The target is the transcriptional modulator of MazE/toxin MazF from Hyphomicrobiales.

Target sequence: MKRGDVVIVALPGDYGKARPAVVLQNDRLAGKLDSSVIALLTTFDEGARVLRVAVEPTKENGLAKTSRVMVDKLYSLPRHRMREAIGHLDTETMLNVDRALMMLLALDPLRVNDRSSPSEGDTP

Starting minibinder sequence: SKEEKYEAQIEALLDEIEALFAELKAAGKEEEAAPVRYELNAFYSLEPDDYKGLTVDEIVGKMRSTLISIIEKLKEVLFQ

Modelled complex:
Amino acid sequence: MKRGDVVIVALPGDYGKARPAVVLQNDRLAGKLDSSVIALLTTFDEGARVLRVAVEPTKENGLAKTSRVMVDKLYSLPRHRMREAIGHLDTETMLNVDRALMMLLALDPLRVNDRSSPSEGDTP
Amino acid sequence: SKEEKYEAQIEALLDEIEALFAELKAAGKEEEAAPVRYELNAFYSLEPDDYKGLTVDEIVGKMRSTLISIIEKLKEVLFQ
Repeated sequence: MKRGDVVIVALPGDYGKARPAVVLQNDRLAGKLDSSVIALLTTFDEGARVLRVAVEPTKENGLAKTSRVMVDKLYSLPRHRMREAIGHLDTETMLNVDRALMMLLALDPLRVNDRSSPSEGDTP
Repeated sequence: SKEEKYEAQIEALLDEIEALFAELKAAGKEEEAAPVRYELNAFYSLEPDDYKGLTVDEIVGKMRSTLISIIEKLKEVLFQ
């Protein structure tokens, strides 16, 4: 199980309904934690577009329909709620996921690494 | 509880499906099973709006029926 894998998960309270998700956990933490951080996938075009990353179905990613990574629907799930990967997202898609996560979580490598620089805020 | 019973039933069906795909891989029949894999992946993509107006019992019944149909198709491919 690697970051960017499309895995099948069952959330608590869903009566065993399995659904696709994207592994976000850093691969360096593989085998060190009993859980993994994932983002849910949806086929619905709802919510803030900046927090939705579009994914077309391909043989490589295993998806059956046009989907969106819901960067704002993050879960830390134990391994017993996760099934084997059905596919893997490409590098470009994962870069878009990374940008959306940085927006959601206010992560800015330049701000974190340079304590003397003020935040610029949004630009028009 | 009813929720735990339903969860266990669905998980058992998914476990059987994964075991059948492993048998099909070992038999060199992955290509013949590809249409059934597509059906399984389509089942995974179903969401609450796809079940609108149904009770929990009806939703679980539909899920089980779909997964049982997939199991039967995989067995057909395996034993052809």

Every structure here is predicted, and every gain or loss in binding is a computer model's judgment of that structure rather than a measurement.

## Mutant 1: Tyr44Val

We begin in the binder's second helix with Tyr44Val, which is predicted to destabilize the complex severely. Like tyrosine, valine rests against the target's Ile8 and Ala18 and hydrogen-bonds through its backbone to target Lys17, but neighboring binder Phe43 loses its own backbone bond to that lysine. A small, branched side chain probably fills this nonpolar patch less well than the ring does. We keep the starting sequence as our working design.

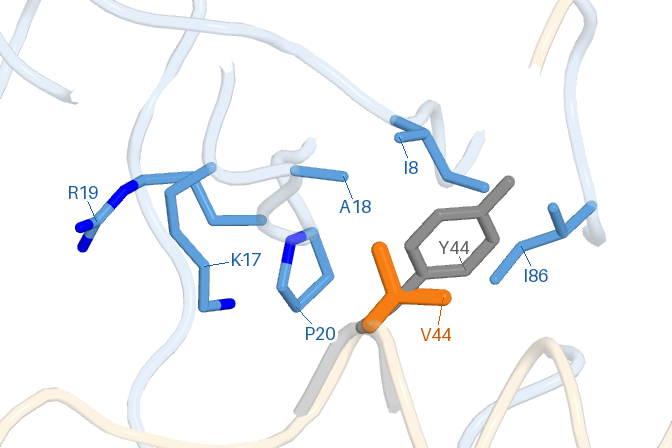
Tyr44Val beside target Ile8, Lys17 and Ala18, with the old side chain in gray, the new one in orange and target residues in blue. Only one of the repeated predictions is pictured each time, with dashes for its possible hydrogen bonds; the discussion ignores those that don't recur across predictions.

## Mutant 2: Asp50Pro

Asp50Pro, in the loop after the binder's second helix, is predicted to be tolerated, with essentially no change. The aspartate only grazes target Phe44, and proline makes no lasting contact, so there seems to be little at stake. The aspartate stays.

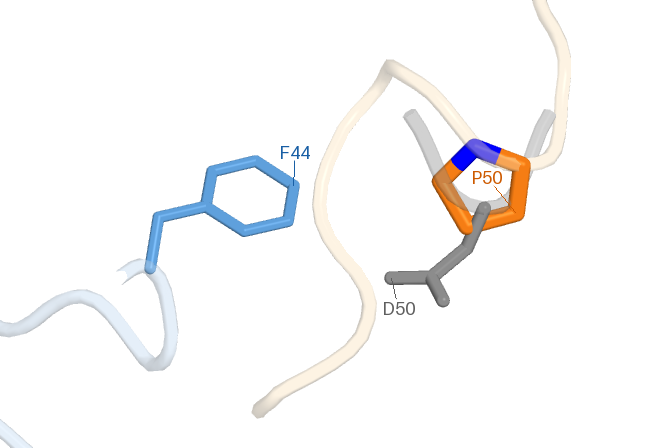
Asp50Pro and the target's Phe44.

## Mutant 3: Asp49Glu and Met63Gln

Now we pair Asp49Glu in the binder's loop with Met63Gln in its third helix, and predicted affinity increases. The longer acid still lies against target Phe44, close to the like charge of target Glu46, while glutamine takes over methionine's contact with target Lys17. Binder Asp50 settles against target Phe44, but binder Phe43 and Tyr44 lose their backbone bonds to the lysine.

These contacts do not clearly explain the gain, and we cannot credit either change separately. Both enter the working design.

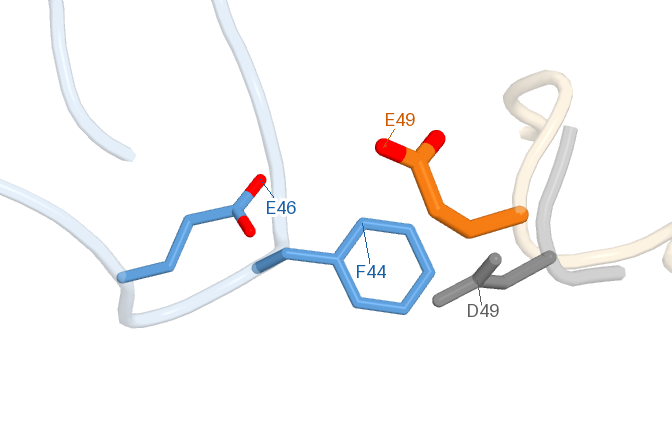
Asp49Glu with target Phe44 and Glu46.

## Mutant 4: Glu3Phe

In the binder's first helix, Glu3Phe is predicted to be highly damaging. Glutamate touches the target's Gly13 and Tyr15 and hydrogen-bonds to the backbone of that glycine. Phenylalanine, whose side chain cannot make this bond, keeps only the tyrosine contact, and binder Ile10 leaves target Gly16. Although binder Phe43 and Tyr44 recover their bonds to target Lys17, losing a polar anchor appears to matter more. We keep the glutamate.

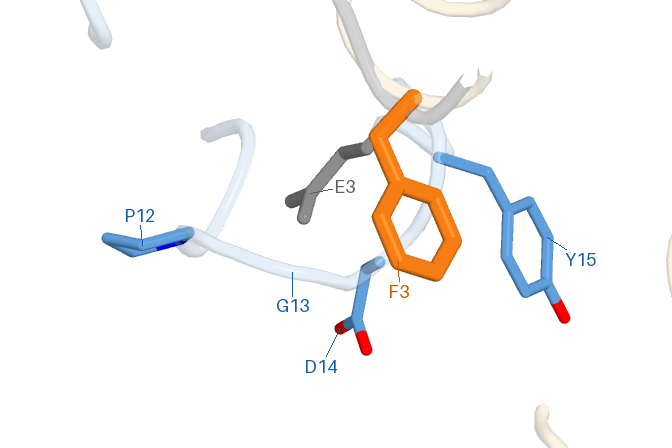
Glu3Phe beside the target loop from Pro12 to Tyr15.

## Mutant 5: Asp15Tyr

Farther along the same helix, Asp15Tyr comes out far behind in the prediction. Aspartate forms a salt bridge with target Arg83, whereas the neutral tyrosine hardly reaches it. Binder Glu11 also loses its backbone bond to that arginine, and binder Asp50 slips off target Phe44. The likely lesson is that this spot needs a negative charge, and we leave it in place.

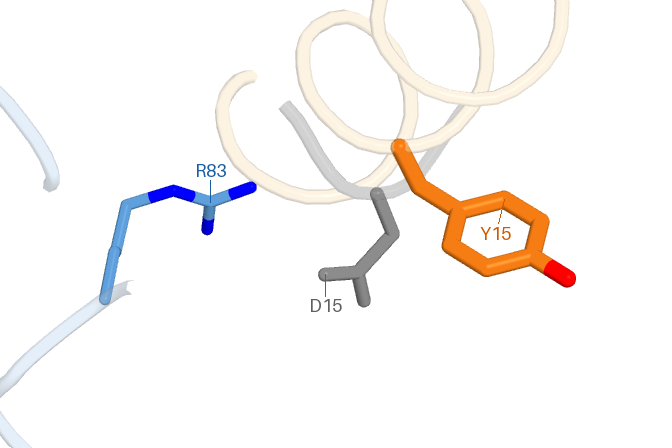
Asp15Tyr next to target Arg83.

## Mutant 6: Asn41Arg

Back in the binder's second helix, Asn41Arg is predicted to stabilize the complex. Asparagine hydrogen-bonds to the backbone of target Gly62. Arginine lies against that glycine and bonds to the backbone of target Ile86, while binder Phe43 gains packing and a backbone bond with target Lys17. A long side chain tipped with hydrogen-bond donors plausibly helps by spanning two parts of the target. We carry it forward.

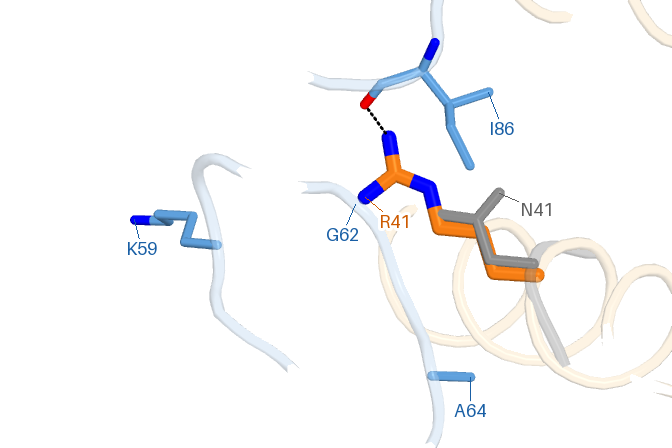
Asn41Arg among target Lys59, Gly62, Ala64 and Ile86.

## Mutant 7: Leu46Phe

With Leu46Phe in the binder's loop, predicted affinity decreases. Both residues use their backbone to bond to target Lys17, so the contacts offer no explanation. Perhaps the bulkier ring fits the loop less comfortably. Leucine remains.

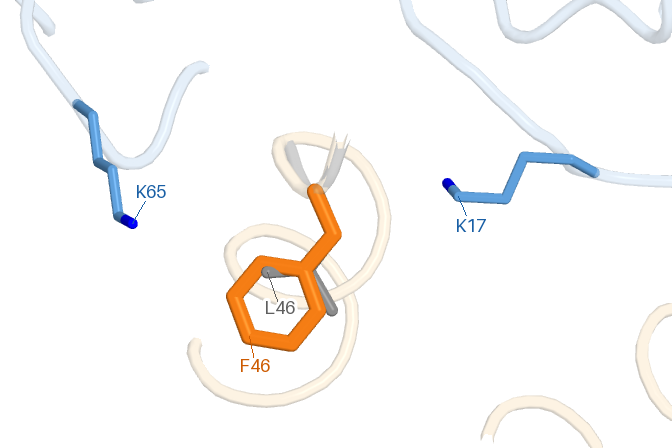
Leu46Phe with target Lys17 and Lys65.

## Mutant 8: Arg41Lys and Leu46Phe

Combining Arg41Lys with Leu46Phe is predicted to be damaging. Lysine preserves the positive charge and the contact with target Gly62, but misses the backbone of target Ile86. The loop's bond to target Lys17 survives, though binder Phe43 stops packing there. Since Leu46Phe already falls behind alone, we cannot say what Arg41Lys costs. Neither change is kept.

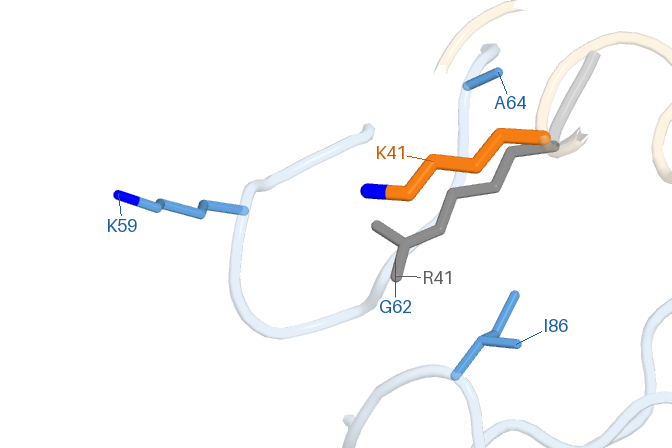
Arg41Lys near target Gly62 and Ile86.

## Mutant 9: Tyr6Leu

Tyr6Leu, in the binder's first helix, comes out behind in the prediction. Old and new side chains both lean on target Tyr15, so the difference may lie in the quality of that contact: a flat aromatic ring can offer another ring a broader surface than leucine can. The working design keeps its tyrosine.

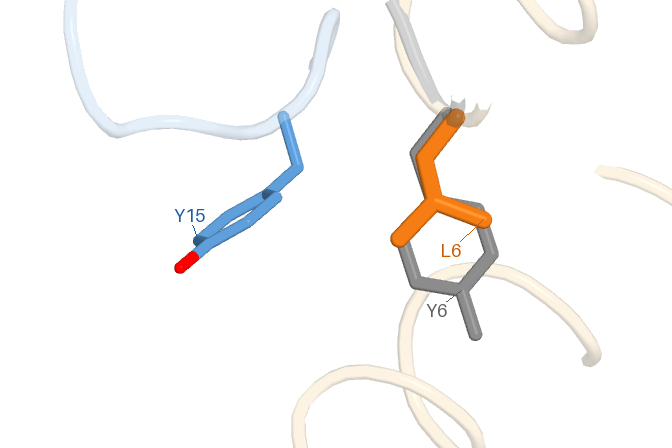
Tyr6Leu beside target Tyr15.

## Mutant 10: Glu3Lys and Tyr6Leu

When Glu3Lys accompanies Tyr6Leu, predicted affinity decreases sharply. Lysine still touches target Tyr15 but gives up both the packing and the hydrogen bond at target Gly13. The leucine now has no stable partner, and binder Ile10 loses target Gly16.

The drop exceeds that of Tyr6Leu alone. Both replacements of binder Glu3 break the same bond, which supports its role as an anchor. We set the pair aside.

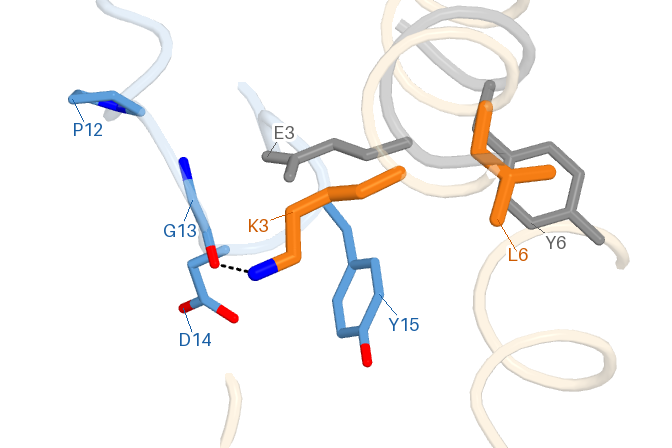
Glu3Lys and Tyr6Leu with target Pro12, Gly13, Asp14 and Tyr15.

## Mutant 11: Phe43Ile and Tyr44Thr

Together, Phe43Ile and Tyr44Thr in the second helix are predicted to destabilize the complex. The binder shifts on the target. Isoleucine abandons phenylalanine's contacts with target Lys17 and takes the tyrosine's place on target Ile8 and Ala18. Threonine moves to the target's Pro20 and Leu63 and bonds to the backbone of its Ala64.

The first helix finds new contacts too, but loses its grip on target Gly16 and brings binder Glu18 near the like charge of target Glu84. This looks like a poorer overall fit, and we take neither change.

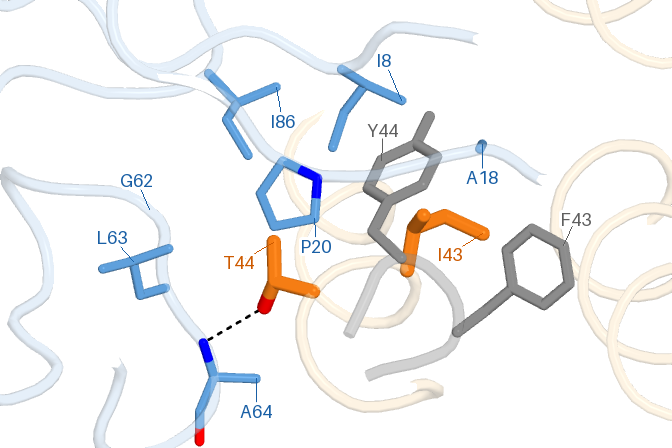
Phe43Ile and Tyr44Thr among target Ile8, Ala18, Pro20, Leu63 and Ala64.

## Mutant 12: Glu7Leu and Tyr44Trp

The mutant with Glu7Leu in the first helix and Tyr44Trp in the second comes out far behind in the prediction. It cannot be placed reliably on the target, so we have no new contacts to read. Binder Glu7 normally touches target Tyr15 and Gly16 and forms a salt bridge with target Arg81. Leucine cannot supply that charge, and tryptophan may crowd target Ile8 and Ala18. Either could be responsible, and both are dropped.

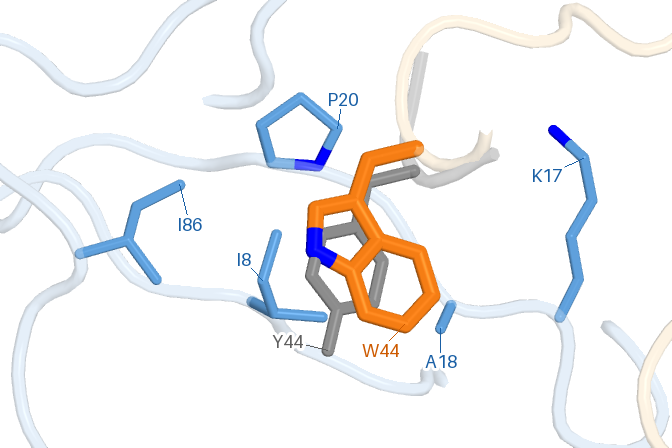
Tyr44Trp with target Ile8, Lys17, Ala18 and Pro20.

## Mutant 13: Glu47Asn

Glu47Asn, in the binder's loop, leaves predicted affinity about level. Asparagine loses the salt bridge to target Arg19 and the packing against target Thr42 and Phe44, yet preserves the hydrogen bonds to target Thr42 and Thr43. Meanwhile, binder Tyr51 replaces binder Phe43 in packing against target Lys17. The hydrogen bonds may be this position's main job, and an amide can make them too. With no gain, we retain glutamate.

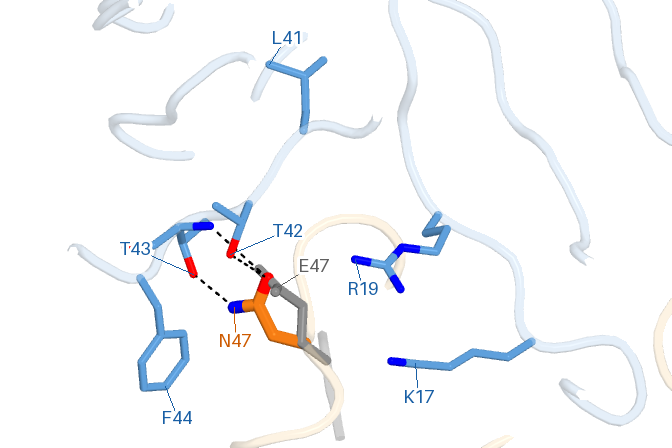
Glu47Asn beside target Arg19, Thr42, Thr43 and Phe44.

## Mutant 14: Leu14Glu and Leu46Asp

Pairing Leu14Glu in the first helix with Leu46Asp in the loop is predicted to be very damaging. Glutamate trades leucine's packing against target Arg83 for a salt bridge with it. Aspartate pairs with target Lys65, and the backbone bond to target Lys17 disappears. Charged groups must shed water to pair up, so new salt bridges may not repay the contacts they displace. We cannot divide the blame, and both leucines stay.

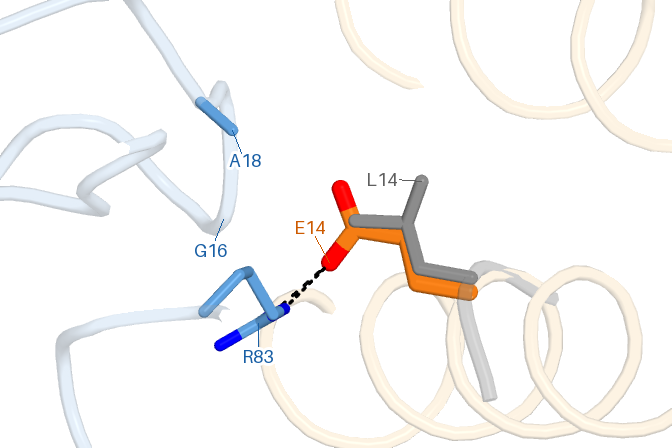
Leu14Glu with target Gly16, Ala18 and Arg83.

## Mutant 15: Ile59Met

In the binder's third helix, Ile59Met is predicted to be advantageous. Isoleucine has no consistent target contact, while methionine just brushes target Asp14 and Tyr15. Binder Tyr51 also takes over from binder Phe43 in packing against target Lys17. The longer, flexible side chain may help this region settle, although such light contacts explain little. It joins the working design.

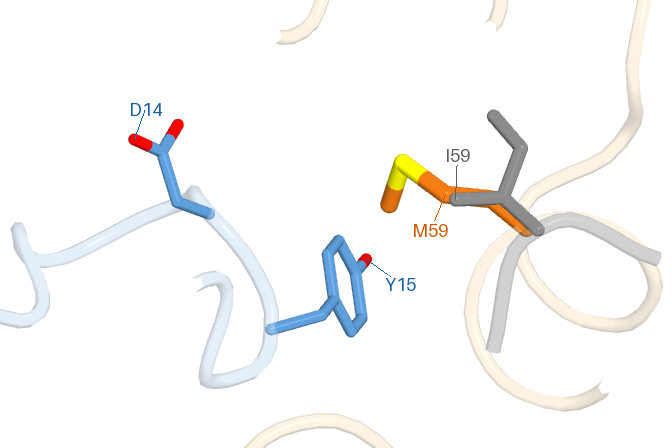
Ile59Met near target Asp14 and Tyr15.

## Mutant 16: Tyr44His and Tyr51Lys

Tyr44His in the second helix, combined with Tyr51Lys in the loop, is predicted to destabilize the complex greatly. Histidine holds target Ile8 but loses target Ala18. The new lysine gives up the contact with target Lys17, which it might repel. Binder Phe43 and Val60 gain contacts, but binder Glu3 stops packing against target Gly13, and binder Glu47 loses a bond to target Thr43. Losing either tyrosine's broad surface could contribute, and we keep both tyrosines.

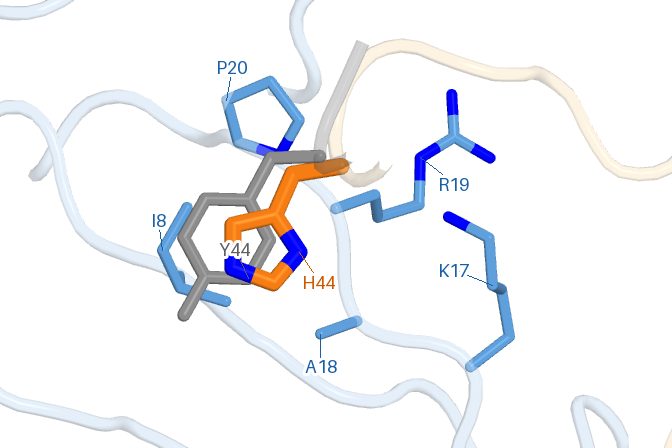
Tyr44His beside target Ile8, Lys17 and Ala18.

## What this target wants

Our best design carries Asn41Arg, Asp49Glu, Ile59Met and Met63Gln. It comes out far ahead of the start in the prediction, with a confidently modelled interface.

Final sequence: SKEEKYEAQIEALLDEIEALFAELKAAGKEEEAAPVRYELRAFYSLEPEDYKGLTVDEMVGKQRSTLISIIEKLKEVLFQ

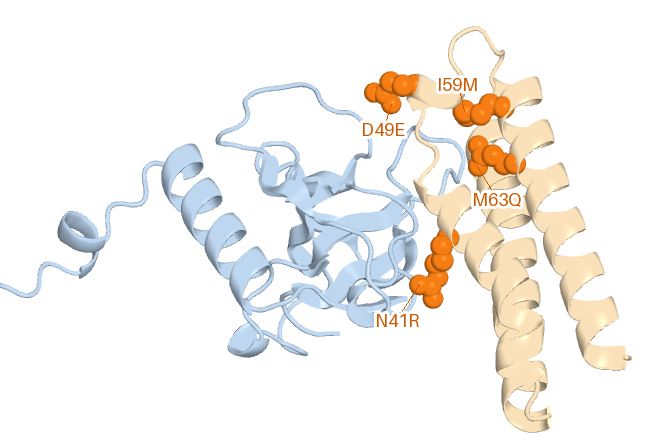
The whole final complex, with the target in pale blue, the binder in pale orange and side chains that differ from the start as orange spheres.

Along the binder's first helix, the predictions favor well-placed acids: Glu3 for the backbone of target Gly13, Glu7 for target Arg81, and Asp15 and Glu18 for target Arg83. Between them, the binder's aromatic Tyr6 and nonpolar Ile10 and Leu14 supply packing.

In the second helix, they favor a long hydrogen-bond donor, Arg41, which in the final model bonds to the backbone of target Gly62 and touches target Ile86. They also favor binder Tyr44 over target Ile8 and Ala18. Every mutant replacing it falls behind, though only valine is tested alone.

In the binder's loop, the preferred pattern is Leu46 with its backbone bond to target Lys17, a hydrogen-bonding side chain at position 47 for target Thr42 and Thr43, and Tyr51 against the lysine. Binder Glu49 and Gln63 are favored as a pair, and flexible Met59 at the interface's edge.

The predictions argue against removing the acids at binder positions 3 and 15, shrinking the interface tyrosines, or exchanging both Leu14 and Leu46 for acids, even when new salt bridges appear.